# Designing a minibinder against an HxlR-like helix-turn-helix protein

The binder covers a surface of mixed character on its target, an HxlR-like helix-turn-helix family protein from Bacillales. Helices present lysines, an arginine and a phenylalanine, while neighbouring strands and a loop offer another arginine, a histidine and several hydrophobic side chains. All structures and binding effects described here are computed, and none has been measured.

Target sequence: MKDATYNCGIELLLNMIGGKWKILIMYYLITKRKRFSELKSILPGITSKMLTKQLRELERDGLITREIYHQVPLKVEYFLTAKGIELEVILLQMCEVGTRYLDHKNSFQKAVQFV

Starting binder, 91 residues: GPNYDLKKFNFLFVRYLDNEDDDDTAVWLFVYRSKDGKKGYVFLYDPKDDETLLLSKPLKAKYLDDVVDKAVAFVKKGDEGALKAALKKAQ

Folding the sequences together gives this model.
Amino acid sequence: MKDATYNCGIELLLNMIGGKWKILIMYYLITKRKRFSELKSILPGITSKMLTKQLRELERDGLITREIYHQVPLKVEYFLTAKGIELEVILLQMCEVGTRYLDHKNSFQKAVQFV
Amino acid sequence: GPNYDLKKFNFLFVRYLDNEDDDDTAVWLFVYRSKDGKKGYVFLYDPKDDETLLLSKPLKAKYLDDVVDKAVAFVKKGDEGALKAALKKAQ
Repeated sequence: MKDATYNCGIELLLNMIGGKWKILIMYYLITKRKRFSELKSILPGITSKMLTKQLRELERDGLITREIYHQVPLKVEYFLTAKGIELEVILLQMCEVGTRYLDHKNSFQKAVQFV
Repeated sequence: GPNYDLKKFNFLFVRYLDNEDDDDTAVWLFVYRSKDGKKGYVFLYDPKDDETLLLSKPLKAKYLDDVVDKAVAFVKKGDEGALKAALKKAQ
């Protein structure tokens, strides 16, 4: 977090999860932990450089963590922290509302993004 | 791939590398040192493909920094020859 002064808690939250990718990353971590490759595959258009940045920022803010399995071959997984899990209801409601708007705009393949 | 026992090694650090000319390059460099301090291990990991590249058998610890520097240069600029030379010297 760059600035410490906020008028409302929603401003703090936007500073932590705002932007195109962070909300989506957290949403897709709700059901299970995921590897970098799994996240990249379900986030069309994100580059590896951008995904790395987003994950490190979410980790810095304490919303996700990574577990490194020190073995050969290496294994690295991401998952929501307890703090990140507090946002689960909000993330699910955002998806529900968005789905209703998409249903009014004809067919949309939202189901192909569930994993 | 070879299954190597890391129980006798301590994890030192990971470096997150990219290539300025390719936004889709992400390579993480993992570095270990043996508990007796005499050997080192360096892996390159491609998180996009979940692939681990073991660069060598355990390296003499005194060359570990040089191998790390050359591995970074390999990822960033493609200088494979310098990395190969550093690995040969370190074994």

On the target, Arg35, Lys40, Lys49, Arg56 and Arg66 supply positive charge, and Phe36, Ile68, Val72, Leu74 and Val76 supply nonpolar surface. The binder meets the site with four strands and nearby loops. Each round modifies the working design, meaning the best design so far.

Round 1. In silico, the p.Asp50Tyr variant's affinity declines relative to the working design. Binder Asp50, on the fourth strand, forms a salt bridge with target Arg35 and a hydrogen bond to target Ser37. The variant cannot be placed reliably on the target, so its contacts are unknown, but losing the charge that pairs with Arg35 is a plausible cost. Aspartate stays.

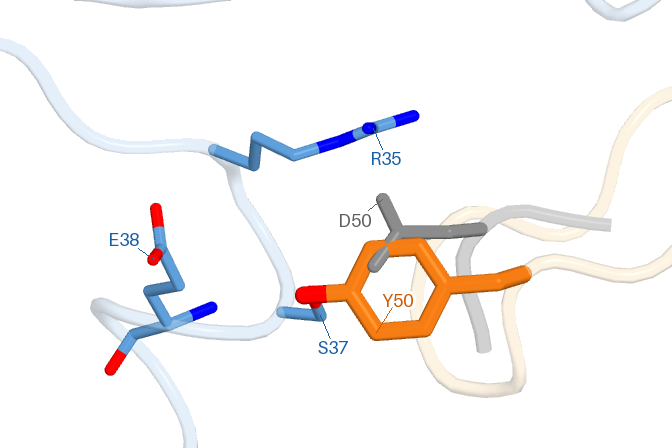
Close-up of p.Asp50Tyr laid onto the earlier design's pose, with the old side chain gray, the new one orange, and target Arg35, Ser37 and Glu38 blue. Here and below, any dashes link polar atoms that lie close in one sampled model; the text counts only contacts that most of the models share.

Round 2. p.Leu55Val versus the working design: far stronger predicted binding. Neither side chain at this fourth-strand position keeps a contact with the target. Elsewhere, binder Phe11 gains packing against target Ile68, and binder Phe30 against target Val76. Binder Tyr16 and Phe43 lose packing against target Arg56 and Val72, respectively, and binder Asp23 loses its salt bridge to target Lys49. Valine favors strands and may settle the sheet differently, but the contacts do not explain so large a gain. Val55 is carried forward.

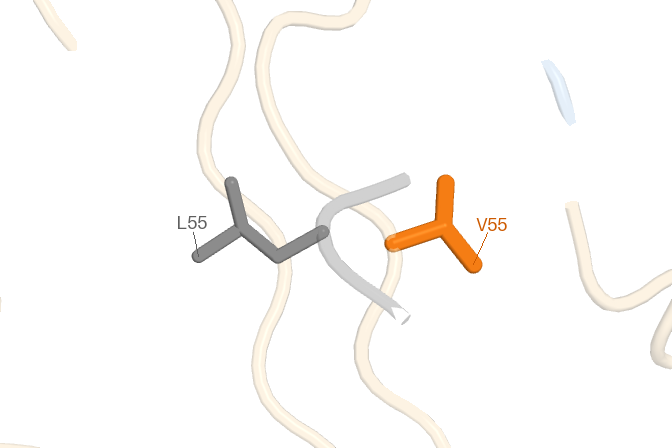
Close-up of p.Leu55Val, with no target residue near enough to draw.

Round 3. The change is p.Tyr16Gln + p.Thr25Asn + p.Tyr32Ser, and the binder's modelled hold becomes far looser. Beforehand, binder Tyr16 on the first strand packs against and hydrogen-bonds to target Arg66, and binder Tyr32 on the second does the same with target His70. Binder Thr25, in a loop, only grazes target Ser48. No dependable model of the new complex emerges. Removing both aromatic rings probably costs packing, though the substitutions cannot be judged separately. None is kept.

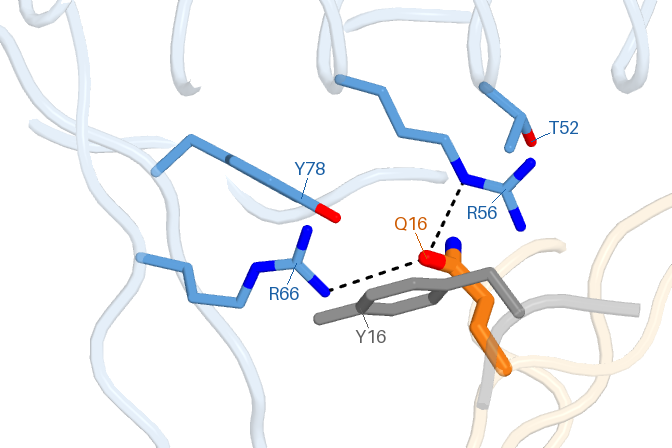
Close-up of p.Tyr16Gln with target Thr52, Arg56, Arg66 and Tyr78.

Round 4. The computed affinity of the p.Tyr16Arg variant falls far below that of the working design. The tyrosine that lay against target Arg66 is gone, and the variant's placement is uncertain. A reasonable inference is that, in this background, a positive side chain is poorly accommodated near target Arg56 and Arg66. The working design is unchanged.

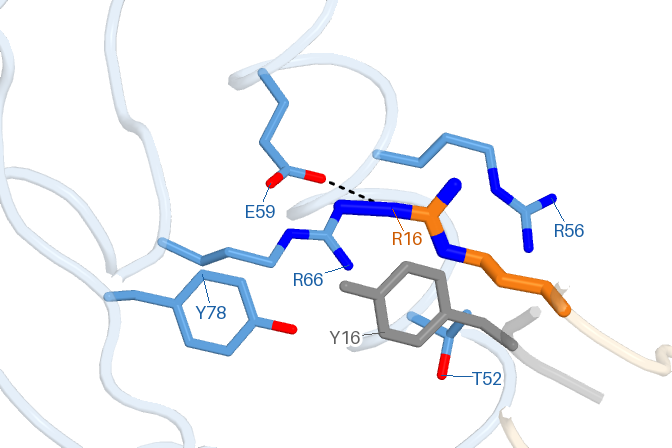
Close-up of p.Tyr16Arg with target Thr52, Arg56, Glu59, Arg66 and Tyr78.

Round 5. p.Lys7Gln + p.Glu20Asp + p.Tyr32Leu versus the working design: far weaker in the prediction. In the binder's loops, Lys7 only brushes target His70, and Glu20 has no lasting target contact. Suspicion therefore falls on binder Tyr32, whose hydrogen bond to His70 a leucine side chain cannot make. With simultaneous changes and no trustworthy structure of the complex, this remains an inference. All three are dropped.

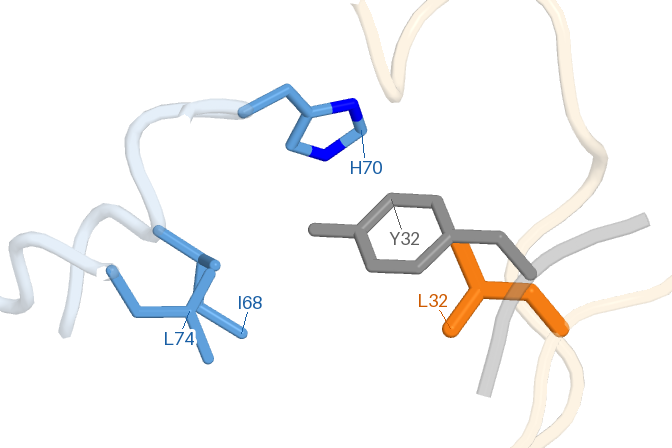
Close-up of p.Tyr32Leu with target Ile68, His70 and Leu74.

Round 6. With p.Tyr4Phe, the predicted hold is neither noticeably tighter nor looser. The binder's loop tyrosine hardly reaches target Val72, whereas phenylalanine, lacking the hydroxyl, packs against it. Binder Phe43 also regains Val72, and binder Tyr16 regains target Arg56. Added contacts need not bring a better outcome, and Tyr4 stays.

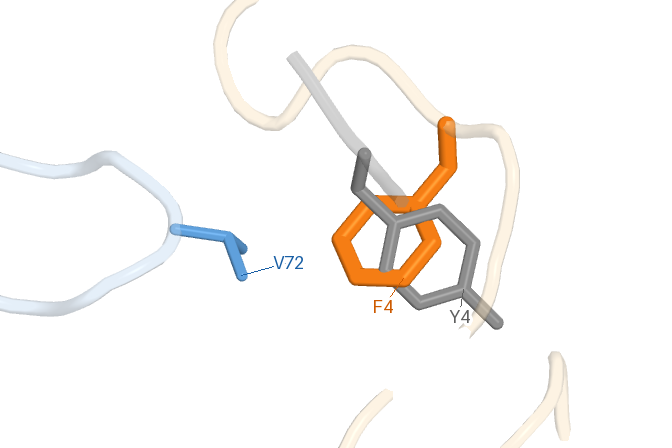
Close-up of p.Tyr4Phe with target Val72.

Round 7. In silico, the p.Asp24Asn + p.Pro47Met variant's affinity improves over the working design. Both positions lie in binder loops. Asn24 replaces a salt bridge to target Lys40 with a hydrogen bond and keeps some of the bonding to target Ser48. Met47 packs against target Phe36, as proline did, but also reaches target Val76 and forms a backbone-to-backbone hydrogen bond with target Ser37. Binder Ala26 takes over from Trp28 against Phe36, while binder Trp28 and Tyr16 gain packing against target Arg66 and Arg56, respectively. Methionine's longer side chain and its backbone NH, which proline lacks, could explain the gain, but neither substitution is tested alone. Both are carried forward.

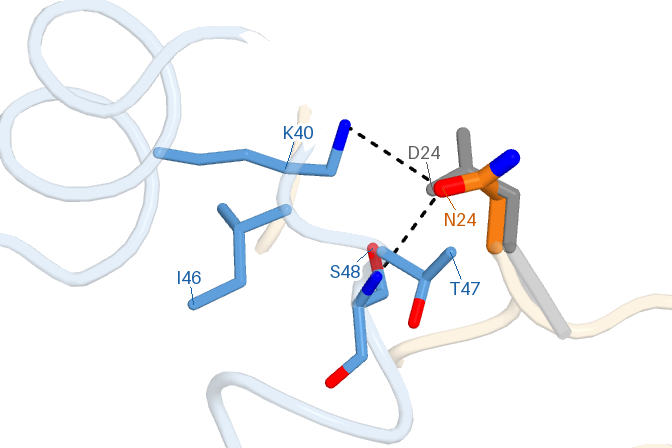
Close-up of p.Asp24Asn with target Lys40, Ile46, Thr47 and Ser48.

Round 8. p.Tyr16Arg versus the updated working design: far weaker predicted binding. Binder Tyr16 packs against target Arg56 and hydrogen-bonds to target Arg66. Arginine instead rests on target Thr52, with its charge close to Arg56, and binder Phe30 loses target Val76. Repulsion without a compensating salt bridge is a likely cause. The substitution is set aside.

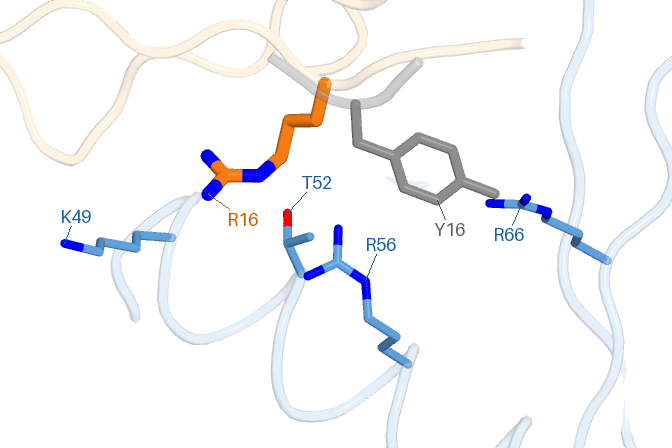
Close-up of p.Tyr16Arg with target Lys49, Thr52, Arg56 and Arg66.

Round 9. The change is p.Trp28Glu, and the modelled hold is about the same. On the binder's second strand, tryptophan packs against target Arg66 and Val76, whereas glutamate forms a salt bridge with Arg66. Binder Phe30 and Met47 lose Val76, while binder Tyr45 gains it and gives up a hydrogen bond to the backbone of target Leu74. The new charge pair may roughly repay the lost packing. Trp28 stays.

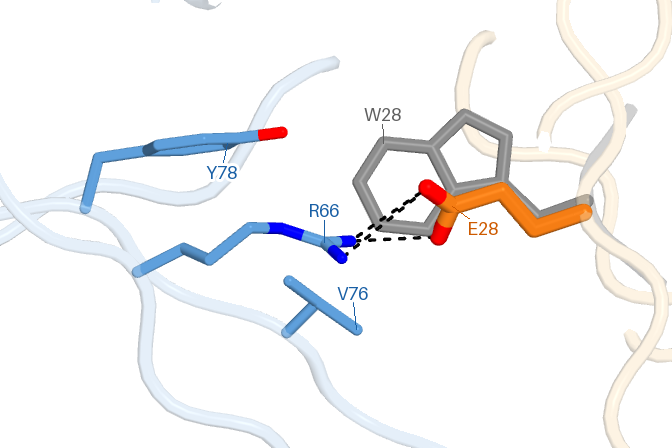
Close-up of p.Trp28Glu with target Arg66, Val76 and Tyr78.

Round 10. For p.Leu6Phe + p.Phe11Tyr + p.Phe43Ala, computed affinity declines relative to the working design. Binder Leu6, in a loop, nestles against target His70, Gln71, Val72 and Leu74, but phenylalanine here keeps only Gln71. On the first strand, binder Tyr11 preserves the packing against target Ile68 and His70. On the third, binder Ala43 scarcely reaches Leu74, which the larger ring covered. Binder Met47 also loses its backbone bond to target Ser37. Thinner packing around the target loop may be responsible, though no single substitution can be blamed. None is retained.

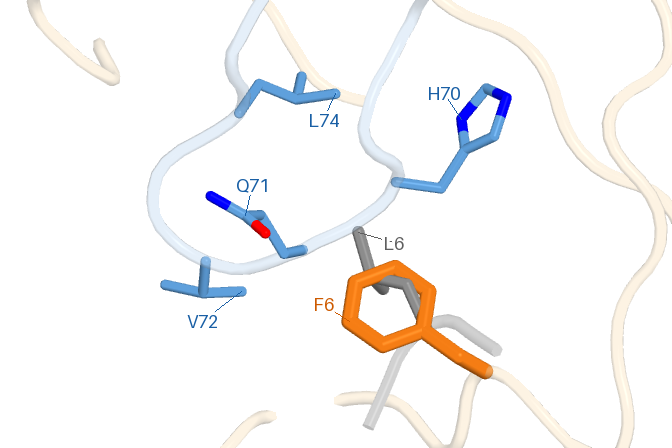
Close-up of p.Leu6Phe with target His70, Gln71, Val72 and Leu74.

Round 11. p.Tyr16Arg + p.Asn24Asp + p.Trp28Glu versus the working design: stronger predicted binding. Binder Arg16 lies near the like charges of target Arg56 and Arg66, but it packs against both, hydrogen-bonds through its backbone to Arg56 and forms a salt bridge with target Glu59. Binder Glu28 trades tryptophan's packing for a salt bridge with Arg66. The restored binder Asp24 pairs with target Lys40, and binder Asp23 pairs again with target Lys49. Alone, Arg16 was very unfavorable and Glu28 neutral, so the added acids may offset enough positive charge to accommodate the arginine. A substitution's value can depend on its neighbours. All three are carried forward.

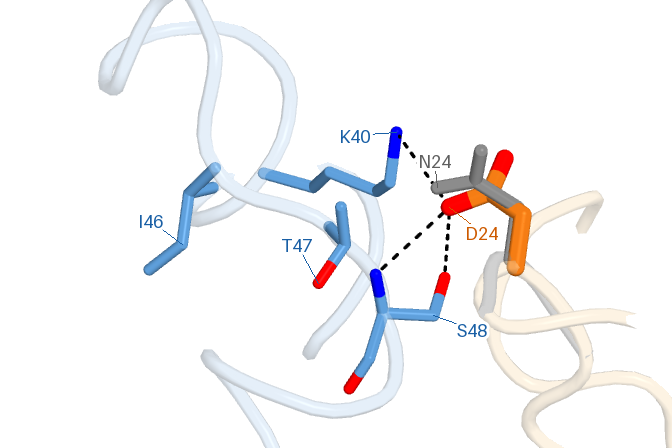
Close-up of p.Asn24Asp with target Lys40, Ile46, Thr47 and Ser48.

Round 12. With p.Leu87Pro, the binder's expected hold is looser. This position, in the binder's second helix, makes no persistent target contact before or after. Proline tends to disrupt helices, so the effect may travel through the fold. Binder Asp24 and Tyr45 lose hydrogen bonds to target Ser48 and Leu74, respectively, and binder Met47 loses target Val76. New contacts from binder Tyr45 to Val76, and from binder Thr52 to target Pro73 and Leu74, apparently do not compensate. Leu87 stays.

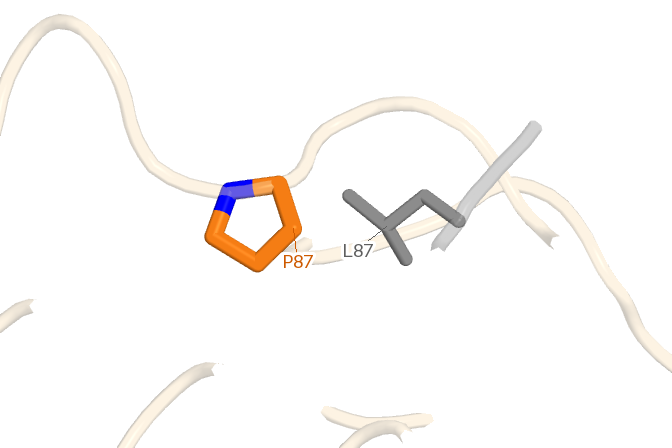
Close-up of p.Leu87Pro, with the old binder laid onto the new pose and no target residue near enough to draw.

Round 13. In silico, the p.Tyr45Ile variant's affinity improves over the working design. On the binder's third strand, isoleucine keeps tyrosine's packing against target Leu74 but gives up the hydrogen bond to its backbone. Binder Tyr32 now reaches Leu74 too, while binder Lys48 loses contact with target Lys40. A compact, strand-favoring hydrophobic residue may suit this patch well enough to outweigh the lost bond. Ile45 is carried forward.

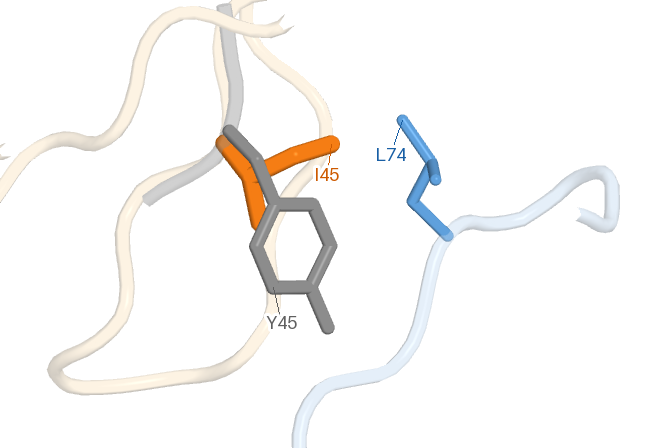
Close-up of p.Tyr45Ile with target Leu74.

Round 14. p.Pro2Phe versus the working design: roughly equivalent in predicted binding. Both residues, in the loop at the binder's amino terminus, merely skim target Val72. The larger ring finds no new packing, which fits the outcome. Pro2 stays.

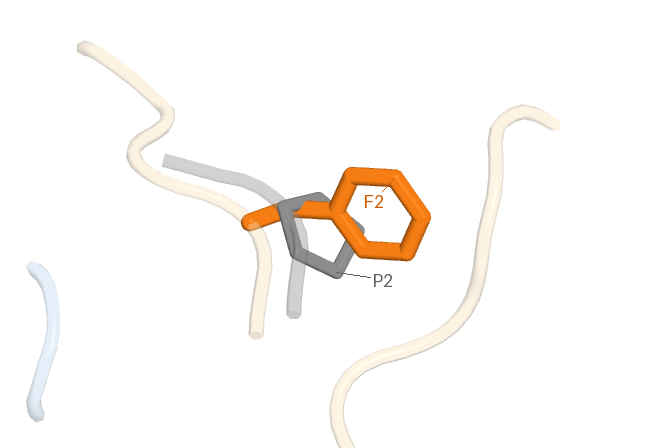
Close-up of p.Pro2Phe, with no target residue near enough to draw.

Round 15. The change is p.Leu6Phe, and the computed hold is essentially unaltered. Phenylalanine keeps leucine's contacts with target His70, Gln71 and Val72 but not Leu74. Binder Tyr32 also loses Leu74, while binder Phe43 gains Val72. This tolerance hints that the other substitutions mattered in round 10, although the background has since changed. Leu6 stays.

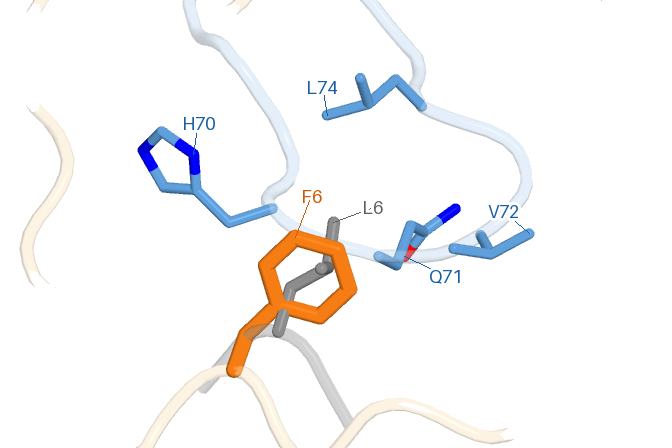
Close-up of p.Leu6Phe with target His70, Gln71, Val72 and Leu74.

Round 16. The p.Tyr32Asn variant's modelled affinity drops far below that of the working design. Binder Tyr32 hydrogen-bonds to target His70 and packs against both it and target Leu74, whereas the shorter asparagine maintains no target contact. Binder Arg16 also shifts to target Thr52, losing its salt bridge to target Glu59 and its backbone bond to target Arg56. A new backbone hydrogen bond from binder Leu6 to His70 seems insufficient compensation. Tyrosine's reach and ring probably both matter, consistent with rounds 3 and 5, and it stays.

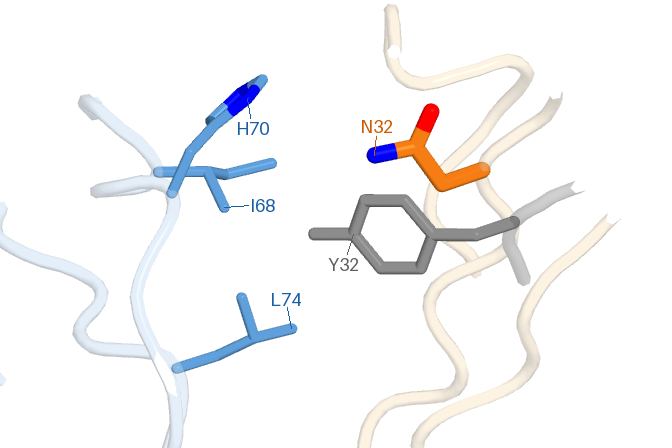
Close-up of p.Tyr32Asn with target Ile68, His70 and Leu74.

The best design overall is the one from round 13, which differs from the start by p.Tyr16Arg + p.Trp28Glu + p.Tyr45Ile + p.Pro47Met + p.Leu55Val. It is predicted to bind far better than the starting binder, and its interface is modelled with confidence.

Final binder: GPNYDLKKFNFLFVRRLDNEDDDDTAVELFVYRSKDGKKGYVFLIDMKDDETLLVSKPLKAKYLDDVVDKAVAFVKKGDEGALKAALKKAQ

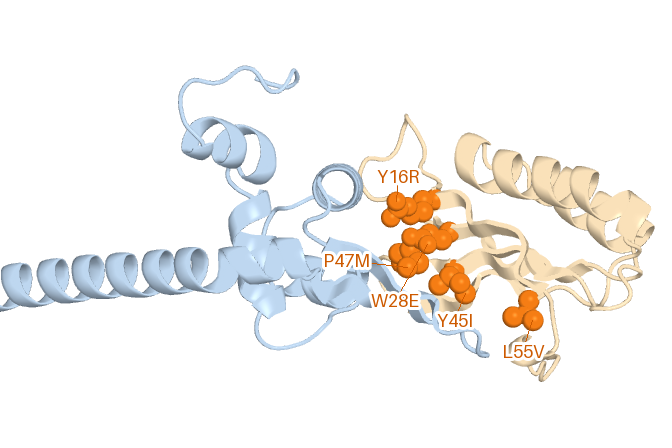
The whole final complex, with the target pale blue, the binder pale orange and side chains that differ from the start shown as orange spheres.

Against this target, the predictions favor a hydrophobic binder face over the strands and loop running from target Ile68 to Val76. Binder Leu6, Phe11, Val14, Phe30, Phe43 and Ile45 supply it, and Tyr32 adds both packing and a hydrogen bond to target His70. Binder Ala26 and Met47 cover target Phe36, with Met47 also bonding to the backbone of target Ser37. Valine is strongly favored over leucine at binder position 55, despite making no steady target contact.

Around that face, the predictions favor acids opposite the target's basic residues: binder Asp23, Asp24, Glu28 and Asp50 meet target Lys49, Lys40, Arg66 and Arg35, respectively. Arginine at binder position 16 can reach target Glu59, but among these variants it is favored only with both Asp24 and Glu28 present. The predictions argue against introducing that arginine alone, replacing Tyr32 with a smaller side chain, trading Asp50 for tyrosine, or putting proline at position 87 in the binder's helix.